# Substitutions in a minibinder against a Fusibacter methyltransferase

The target is phosphatidylethanolamine N-methyltransferase from Fusibacter, or possibly one domain of it.

Target sequence: MNKYDFFMAPFENNGLKDLRSTLISKSSGKCLELGIGSGANLKFYDSARITHLTVSDIDEVVKIESKIAENLKSFIQSSQDKTIELAQLEVMQLDVENLPFDNNTFDTVVSTLIFCSVPDVMKGLSEIKRILKPTGQFIFIEHVLSKSPVASSIMNMLTPAWKKVAHGCHLNRDFESALNESGFKVQKHQFVIRDIFYGGIAIQV

Starting binder sequence: MKKKKILIIKFYNVKANPEGGKEFIKFLLKAVKEFEEKGGELRVYFISKDGKEVEVSKDENPEEALERLEKTF

The predicted pose of the binder on its target:
Amino acid sequence: MNKYDFFMAPFENNGLKDLRSTLISKSSGKCLELGIGSGANLKFYDSARITHLTVSDIDEVVKIESKIAENLKSFIQSSQDKTIELAQLEVMQLDVENLPFDNNTFDTVVSTLIFCSVPDVMKGLSEIKRILKPTGQFIFIEHVLSKSPVASSIMNMLTPAWKKVAHGCHLNRDFESALNESGFKVQKHQFVIRDIFYGGIAIQV
Amino acid sequence: MKKKKILIIKFYNVKANPEGGKEFIKFLLKAVKEFEEKGGELRVYFISKDGKEVEVSKDENPEEALERLEKTF
Repeated sequence: MNKYDFFMAPFENNGLKDLRSTLISKSSGKCLELGIGSGANLKFYDSARITHLTVSDIDEVVKIESKIAENLKSFIQSSQDKTIELAQLEVMQLDVENLPFDNNTFDTVVSTLIFCSVPDVMKGLSEIKRILKPTGQFIFIEHVLSKSPVASSIMNMLTPAWKKVAHGCHLNRDFESALNESGFKVQKHQFVIRDIFYGGIAIQV
Repeated sequence: MKKKKILIIKFYNVKANPEGGKEFIKFLLKAVKEFEEKGGELRVYFISKDGKEVEVSKDENPEEALERLEKTF
């Protein structure tokens, strides 16, 4: 378990895992996940609903392999034992600000806990909109600034150390406003863990 | 008749000698064999930046597969 996963374990055990399960299972068709990290979402994809899955991170693929190995092993083993429609899994190094895909390629794009680290959030969202089919969905989970005074104080105290662990993550970004400005409409949303995490499904308007 | 389970896994832009490579290749070879035993097919490819493809073969041992990857990439 790397430093990030160790820090995140209390959140995963107290609601974030359930949020992933609820949202990621809604994926369908041709899917792209941006910022795969340790592969925490892999077990929540429904292989009877998806046909292609590309998982990616800004890191080189050799580092991605190391990080996702445990979850990928579990994913492959579970696929042996059930009927699947999933034909292909791809692992790629990708930068969300410059995606090497044609317009209108994906039915589902997934990103969890990456946009706080993206230098140009609006460029990243523009690329996601471009590669999504008009009928496609963007499934997301991101940090938001908590309204709880205690949680907010803890986040402020942790911010310097957090930036070192999370590659410059900005805990105070206004992701919902960025979604709206990029031409997305959030259809379903959920806050968990004292409103620290905001997750939902967005469609194009 | 039940549809044959075919899964293709591709790792793109791979440099030679992935970290933990021998253990990971060992797992992949085992998974390829296990899919075949259950009537399915798992195909795993490593693809270099210049487009060279190496398929992990069920007929290789982990050392052979890793050596071929290192030689190609």

All structures and binding effects described here are computed predictions, not measurements.

1. Problem: Binder Glu34, in helix 1, hydrogen-bonds to target Gln80, and binder Leu42, in strand 2, grazes target Ile76. What do tyrosine in place of Glu34 and methionine in place of Leu42 do to complex formation? Solution: It is predicted to be disfavoured, so the starting design remains the running best. The methionine rests on target Ile76, but the tyrosine only brushes target Gln77. Losing the hydrogen bond may contribute, as may losing binder Leu7's packing and the salt bridge from binder Lys38 to target Asp81.

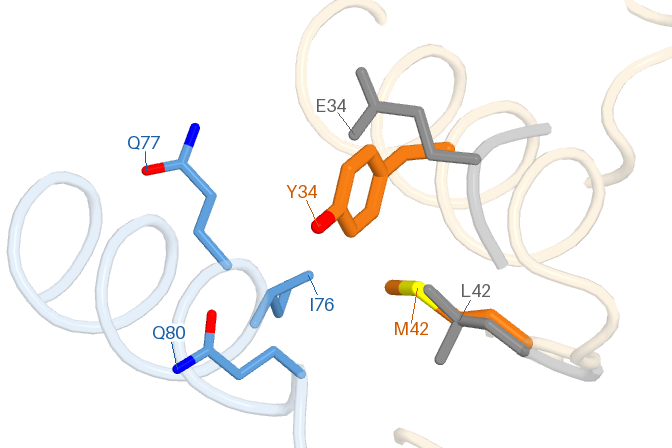
Tyrosine in place of Glu34 and methionine in place of Leu42 near target Ile76, Gln77 and Gln80, with old side chains gray, new ones orange and target residues blue. The close-ups each come from a single predicted structure, whose polar contacts are dashed; the discussion ignores those that don't recur across predictions.

2. Problem: Binder Ile8, in strand 1, pairs backbone to backbone with target Ala87 and Leu89. Is the mutant with threonine in place of Ile8 a poorer binder than the running best? Solution: No, it is predicted to be equivalent, and is not kept. The hydrogen bonds persist, presumably because they do not involve the side chain.

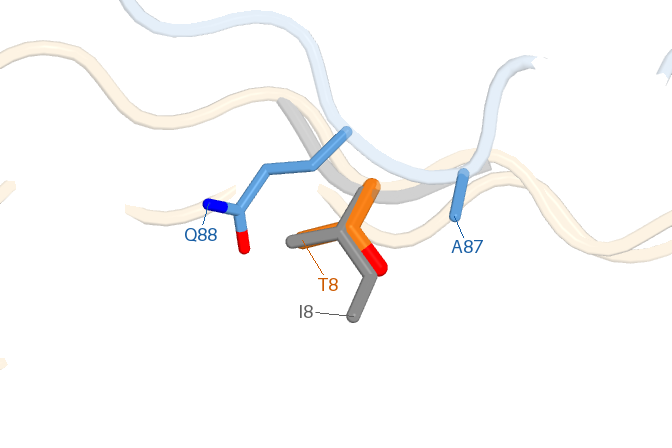
Threonine in place of Ile8, with target Ala87 and Gln88.

3. Problem: Binder Leu7, in strand 1, lies against target Leu86 and Gln88. With phenylalanine in place of Leu7, how well does the mutant bind? Solution: About as well as before, the prediction says, so leucine stays. The ring also reaches target Ala87 and Leu89, but leucine apparently supplies enough packing already.

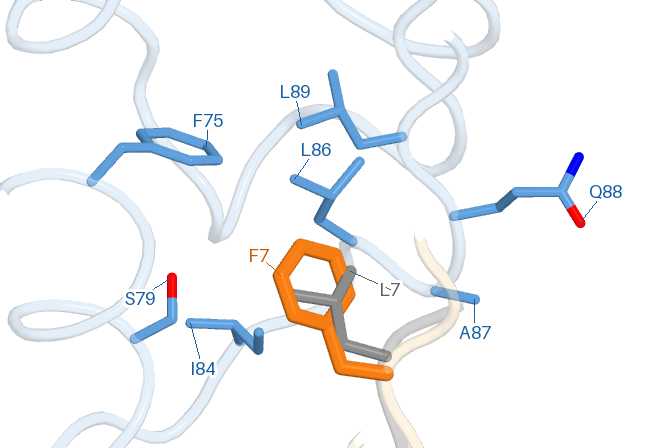
Phenylalanine in place of Leu7, with target residues including Leu86, Ala87, Gln88 and Leu89.

4. Problem: Binder Phe11, in strand 1, nestles among target Val61, Glu65, Leu72 and Val91. Does the mutant with arginine in place of Phe11 bind worse than the running best? Solution: Yes, it is predicted to bind far worse, and is discarded. The complex cannot be modelled reliably, so the new contacts are unknown. A charged group is probably costly to bury in this largely hydrophobic patch, even with a glutamate nearby.

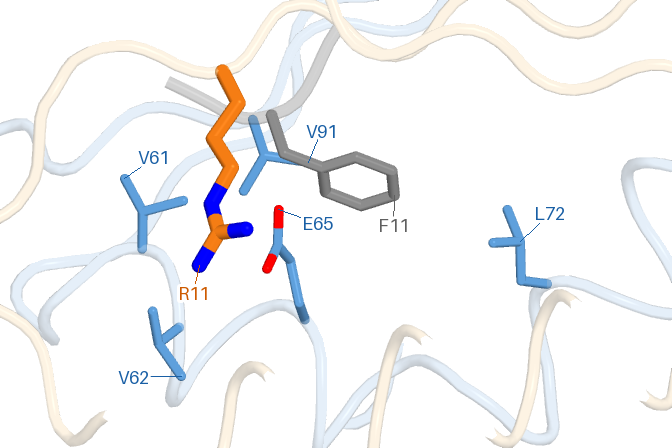
Arginine in place of Phe11, with target Val61, Val62, Glu65, Leu72 and Val91.

5. Problem: Binder Phe27, in helix 1, leans on target Lys73 and Ile76. If we put isoleucine in place of Phe27, does binding go down? Solution: No, predicted binding holds steady, and the running best is unchanged. Isoleucine keeps only the contact with target Lys73, while binder Phe24 gains one with target Ala69. The aromatic ring seems dispensable here.

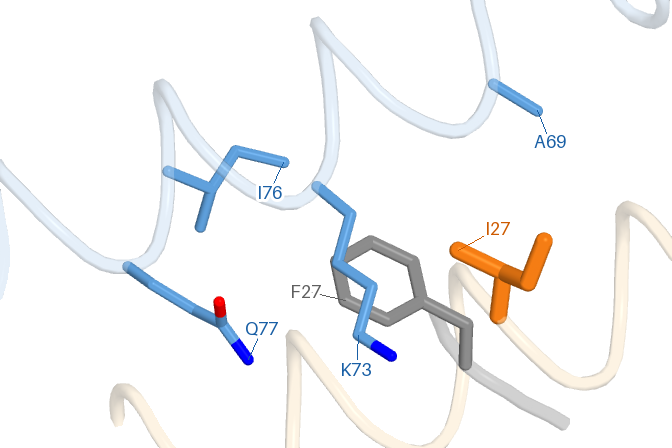
Isoleucine in place of Phe27, with target Ala69, Lys73, Ile76 and Gln77.

6. Problem: Assume glycine in place of Leu7, the binder strand residue that covers target Leu86 and Gln88. Is binding predicted to drop? Solution: Yes, it is predicted to drop, so leucine stays. Glycine hardly reaches target Leu86, and binder Ile8 loses its backbone hydrogen bond to target Ala87. With no side chain and more backbone freedom, glycine probably lets this end of the strand fray.

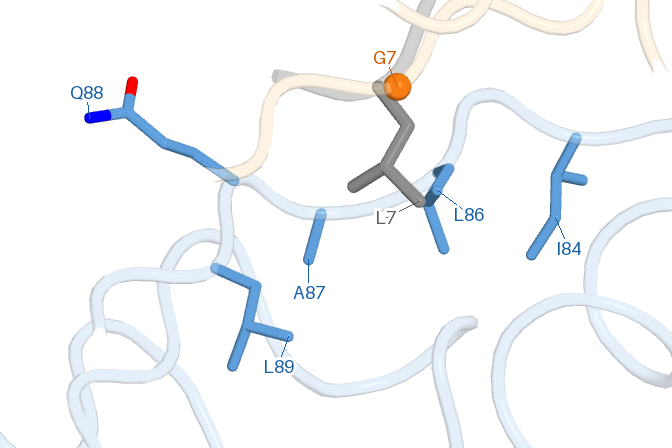
Glycine in place of Leu7, with target residues including Leu86, Ala87 and Gln88.

7. Problem: Binder Val14, in the loop after strand 1, only skims target Val61 and Glu65. What does threonine in place of Val14 do to complex formation? Solution: It is predicted to be favoured, and this mutant becomes the running best. Threonine sits against target Val61 and hydrogen-bonds to target Glu65, while binder Pro18 and Phe24 gain contacts with target Val62 and Ala69, respectively. The likely advantage is a valine-like shape with a hydroxyl to offer the carboxylate.

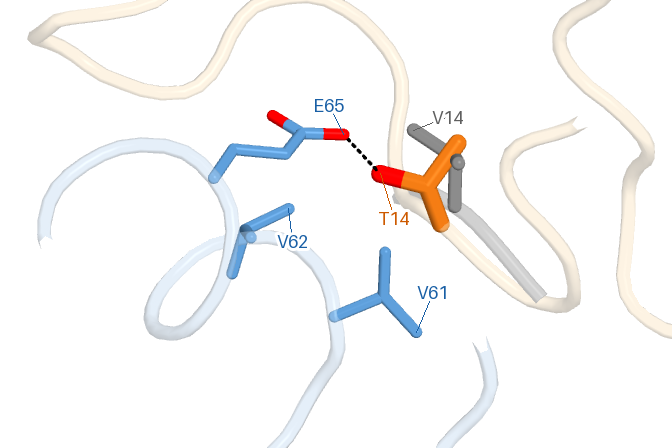
Threonine in place of Val14, with target Val61, Val62 and Glu65.

8. Problem: In helix 1, binder Glu34 now just brushes target Gln77 and Gln80, while binder Phe35 presses against target Ile76, Ser79 and Gln80. Is the mutant with lysine in place of Glu34 and leucine in place of Phe35 a poorer binder? Solution: Yes, it is predicted to be poorer, and is set aside. Lysine remains as peripheral as glutamate, and leucine reaches only target Gln80. Lost ring packing is a plausible cause, though the charge reversal may contribute.

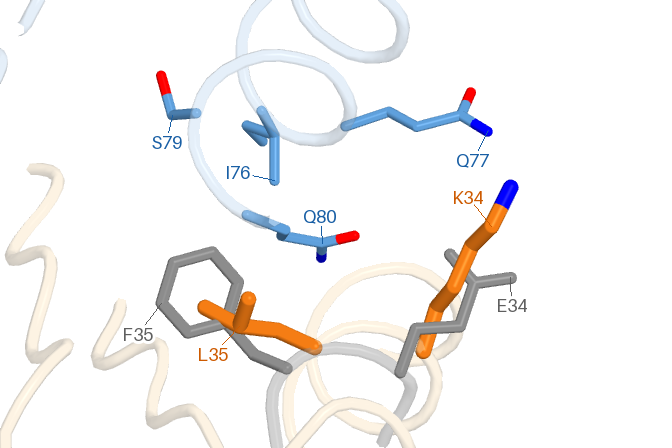
Lysine in place of Glu34 and leucine in place of Phe35, with target Ile76, Gln77, Ser79 and Gln80.

9. Problem: Binder Lys5, in the loop before strand 1, hydrogen-bonds to the backbone of target Lys82 and rests on target Ile84; binder Leu7 rests on target Leu86. With asparagine in place of Lys5 and alanine in place of Leu7, how well does the mutant bind? Solution: It is expected to bind less well than before, and neither substitution is kept. Asparagine still contacts target Ile84 and now bonds to its backbone, but alanine merely grazes target Ala87. The glycine mutant suggests that shrinking binder Leu7 matters, although the two effects are not separated here.

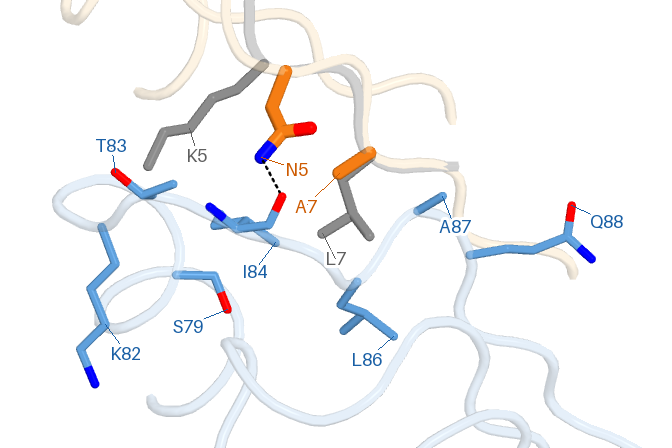
Asparagine in place of Lys5 and alanine in place of Leu7, with target residues including Lys82, Ile84, Leu86 and Ala87.

10. Problem: Binder Glu34 lightly touches target Gln77 and Gln80, and binder Lys38, a helical turn further on, lies against target Gln80. Do tyrosine in place of Glu34 and phenylalanine in place of Lys38 make a worse binder? Solution: No, modelled binding is about the same, and the running best stands. Tyrosine settles against target Gln80 while phenylalanine finds no lasting partner, so one contact may simply replace another.

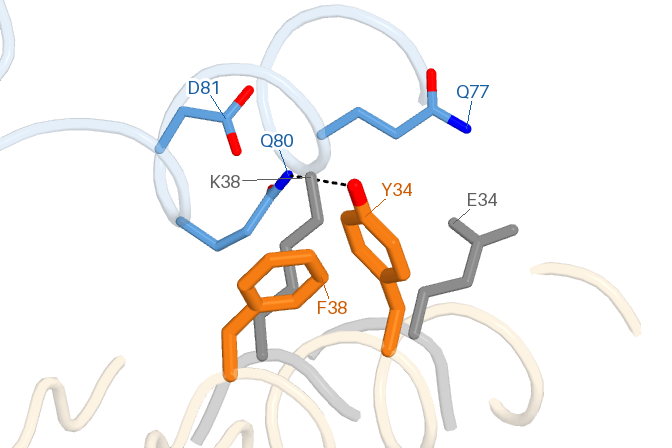
Tyrosine in place of Glu34 and phenylalanine in place of Lys38, with target Gln77, Gln80 and Asp81.

11. Problem: Binder Phe24, in helix 1, contacts target Glu65, Ala69 and Leu72. If we put histidine in place of Phe24, does binding go down? Solution: No, computed binding holds steady, and phenylalanine stays. Histidine contacts only target Glu65 but also hydrogen-bonds to it, which may offset the lost hydrophobic packing.

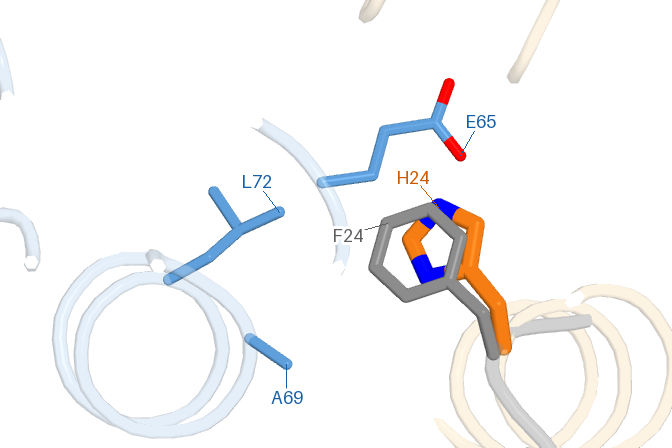
Histidine in place of Phe24, with target Glu65, Ala69 and Leu72.

12. Problem: Binder Thr14 sits against target Val61 and hydrogen-bonds to target Glu65, while binder Lys38 rests on target Gln80. Assume leucine in place of Thr14 and isoleucine in place of Lys38. Is binding predicted to drop? Solution: Yes, it is predicted to drop steeply, and both substitutions are rejected. The new side chains keep those packing partners, and binder Ile6 even gains backbone bonds to target Glu85 and Ala87, but the loop's hydrogen bond disappears. The missing hydroxyl is the likelier cause, since mutant 10 tolerates replacing binder Lys38.

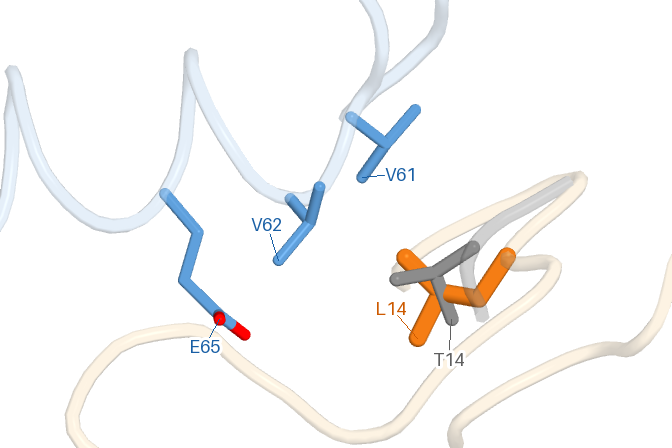
Leucine in place of Thr14, with target Val61, Val62 and Glu65.

13. Problem: Binder Ile6, in strand 1, grazes target Leu86 and Ala87, and binder Ala31, in helix 1, meets target Ile76. What do glutamate in place of Ile6 and leucine in place of Ala31 do to complex formation? Solution: It is predicted to be favoured, and both substitutions join the running best. The new glutamate stays marginal, while leucine lies against target Lys73. Binder Lys5 gains a hydrogen bond to the backbone of target Gln80, and binder Glu34 one to target Gln77, though binder Lys15 loses its salt bridge to target Glu60. Leucine may seat the helix better along the lysine's hydrocarbon stem, but neither substitution can be credited alone.

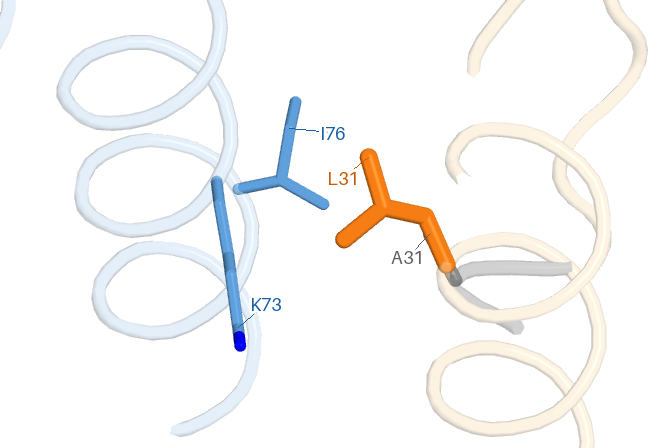
Leucine in place of Ala31, with target Lys73 and Ile76.

14. Problem: Binder Phe27 now rests on target Ala69 and Lys73, while binder Pro62, in helix 2, has no persistent target contact. Is the mutant with leucine in place of Phe27 and leucine in place of Pro62 a poorer binder? Solution: No, it is predicted to be equivalent, and is not carried forward. Binder Leu27 keeps both partners and binder Leu62 finds none. As with isoleucine, an aliphatic side chain seems sufficient at binder position 27.

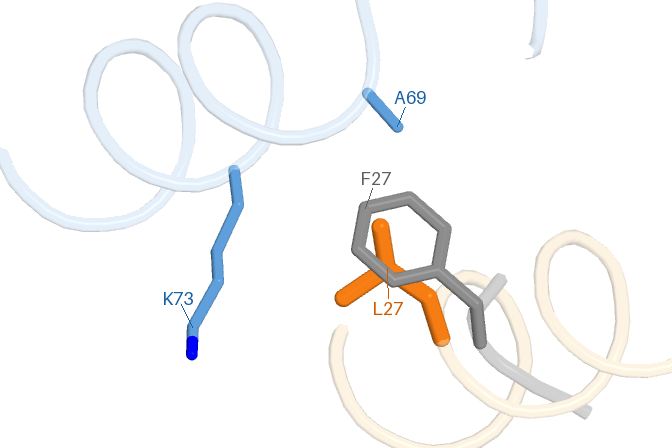
Leucine in place of Phe27, with target Ala69 and Lys73.

15. Problem: Binder Lys5 bonds to the backbone of target Gln80 and Lys82 and touches target Ile84. Binder Lys10, in strand 1, lies against target Gln88 and pairs with the backbone of target Leu89 and Val91. With alanine in place of Lys5 and aspartate in place of Lys10, how well does the mutant bind? Solution: It is predicted to bind far less well, and is discarded. No trustworthy bound structure emerges to explain why. Alanine cannot make lysine's side-chain bonds, and aspartate is a poor strand former that might repel target Glu90, so either or both could be responsible.

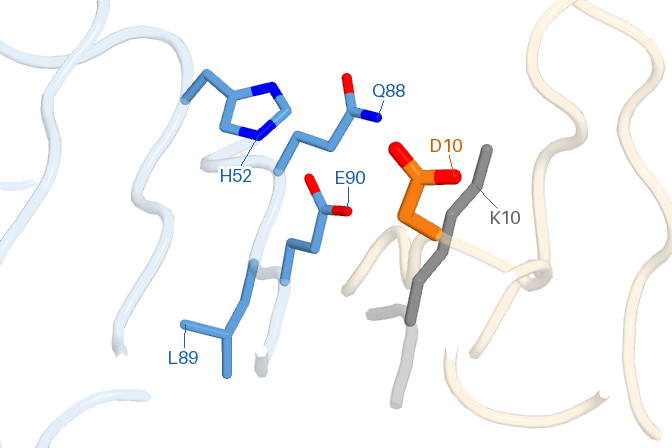
Aspartate in place of Lys10, with target His52, Gln88, Leu89 and Glu90.

16. Problem: Binder Gly20, in helix 1, makes no consistent contact with the target. Does asparagine in place of Gly20 give a worse binder than the running best? Solution: No, it is predicted to bind about the same, and glycine stays. Asparagine does not engage the target either, which probably explains the indifference.

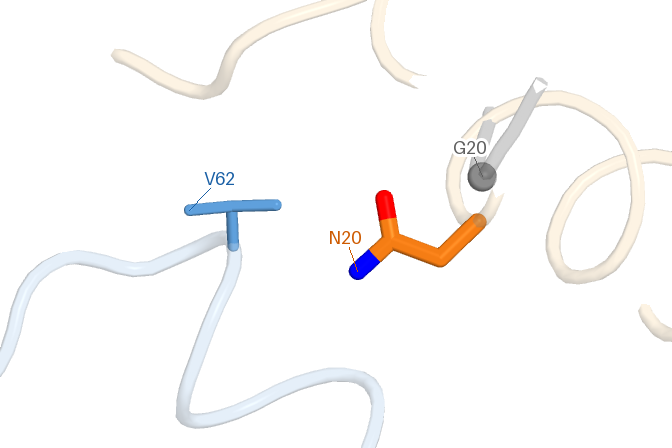
Asparagine in place of Gly20, with target Val62.

17. Problem: Binder Leu7 covers target Leu86, Ala87 and Gln88, and binder Thr14 hydrogen-bonds to target Glu65. If we put phenylalanine in place of Leu7 and valine in place of Thr14, does binding go down? Solution: Yes, predicted binding drops sharply, and neither substitution is kept. The ring extends its reach to target Ile76, Ser79 and Leu89, but valine only skims target Val62, and binder Lys5 loses its hold on target Gln80 and Ile84. Since phenylalanine alone is neutral in mutant 3 and valine undoes mutant 7, the lost hydroxyl is the likelier cause, though the ring may behave differently in this background.

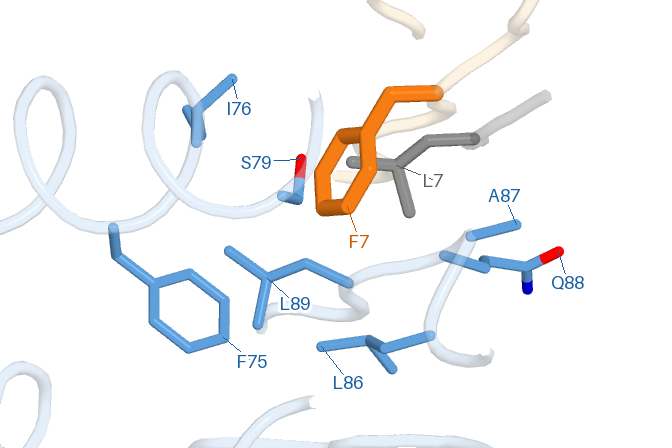
Phenylalanine in place of Leu7, with target residues including Ile76, Ser79, Leu86 and Leu89.

The best design overall is mutant 13, which is predicted to bind better than the start and has a confidently modelled interface. It carries glutamate in place of Ile6, threonine in place of Val14 and leucine in place of Ala31.

Final binder sequence: MKKKKELIIKFYNTKANPEGGKEFIKFLLKLVKEFEEKGGELRVYFISKDGKEVEVSKDENPEEALERLEKTF

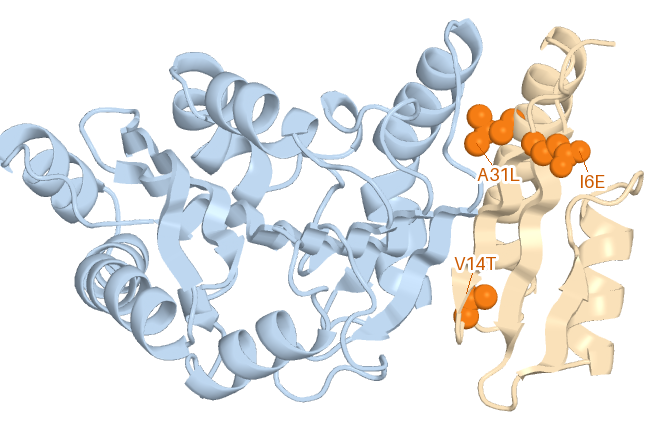
The whole final complex, with the target pale blue, the binder pale orange and the side chains that differ from the start as orange spheres.

The predictions favour a binder that pairs a strand with the backbone of target Ala87, Leu89 and Val91, using binder positions 8, 10 and 12. Along that strand they favour a sizeable hydrophobic residue at position 7, either leucine or phenylalanine, and phenylalanine over arginine at position 11, facing target Val61 and Val91. Position 8 accepts isoleucine or threonine. In the following loop, threonine at position 14, hydrogen-bonded to target Glu65, gives the only predicted gain traced to a single substitution.

On the binder's first helix, the predictions favour hydrophobic side chains facing the target helix from Ala69 to Gln80. Binder position 27 accepts phenylalanine, isoleucine or leucine, and position 24 phenylalanine or histidine. Support for binder Leu31 comes only in company with Glu6, and the case for keeping binder Phe35, Lys5 and Lys10 likewise rests on double mutants.

The predictions argue against a charge at binder position 11, a very small residue at 7, a purely hydrophobic one at 14, and alanine at 5 combined with aspartate at 10. Extra packing alone does not reliably improve predicted binding, so the strand pairing and the threonine's hydrogen bond come before added bulk.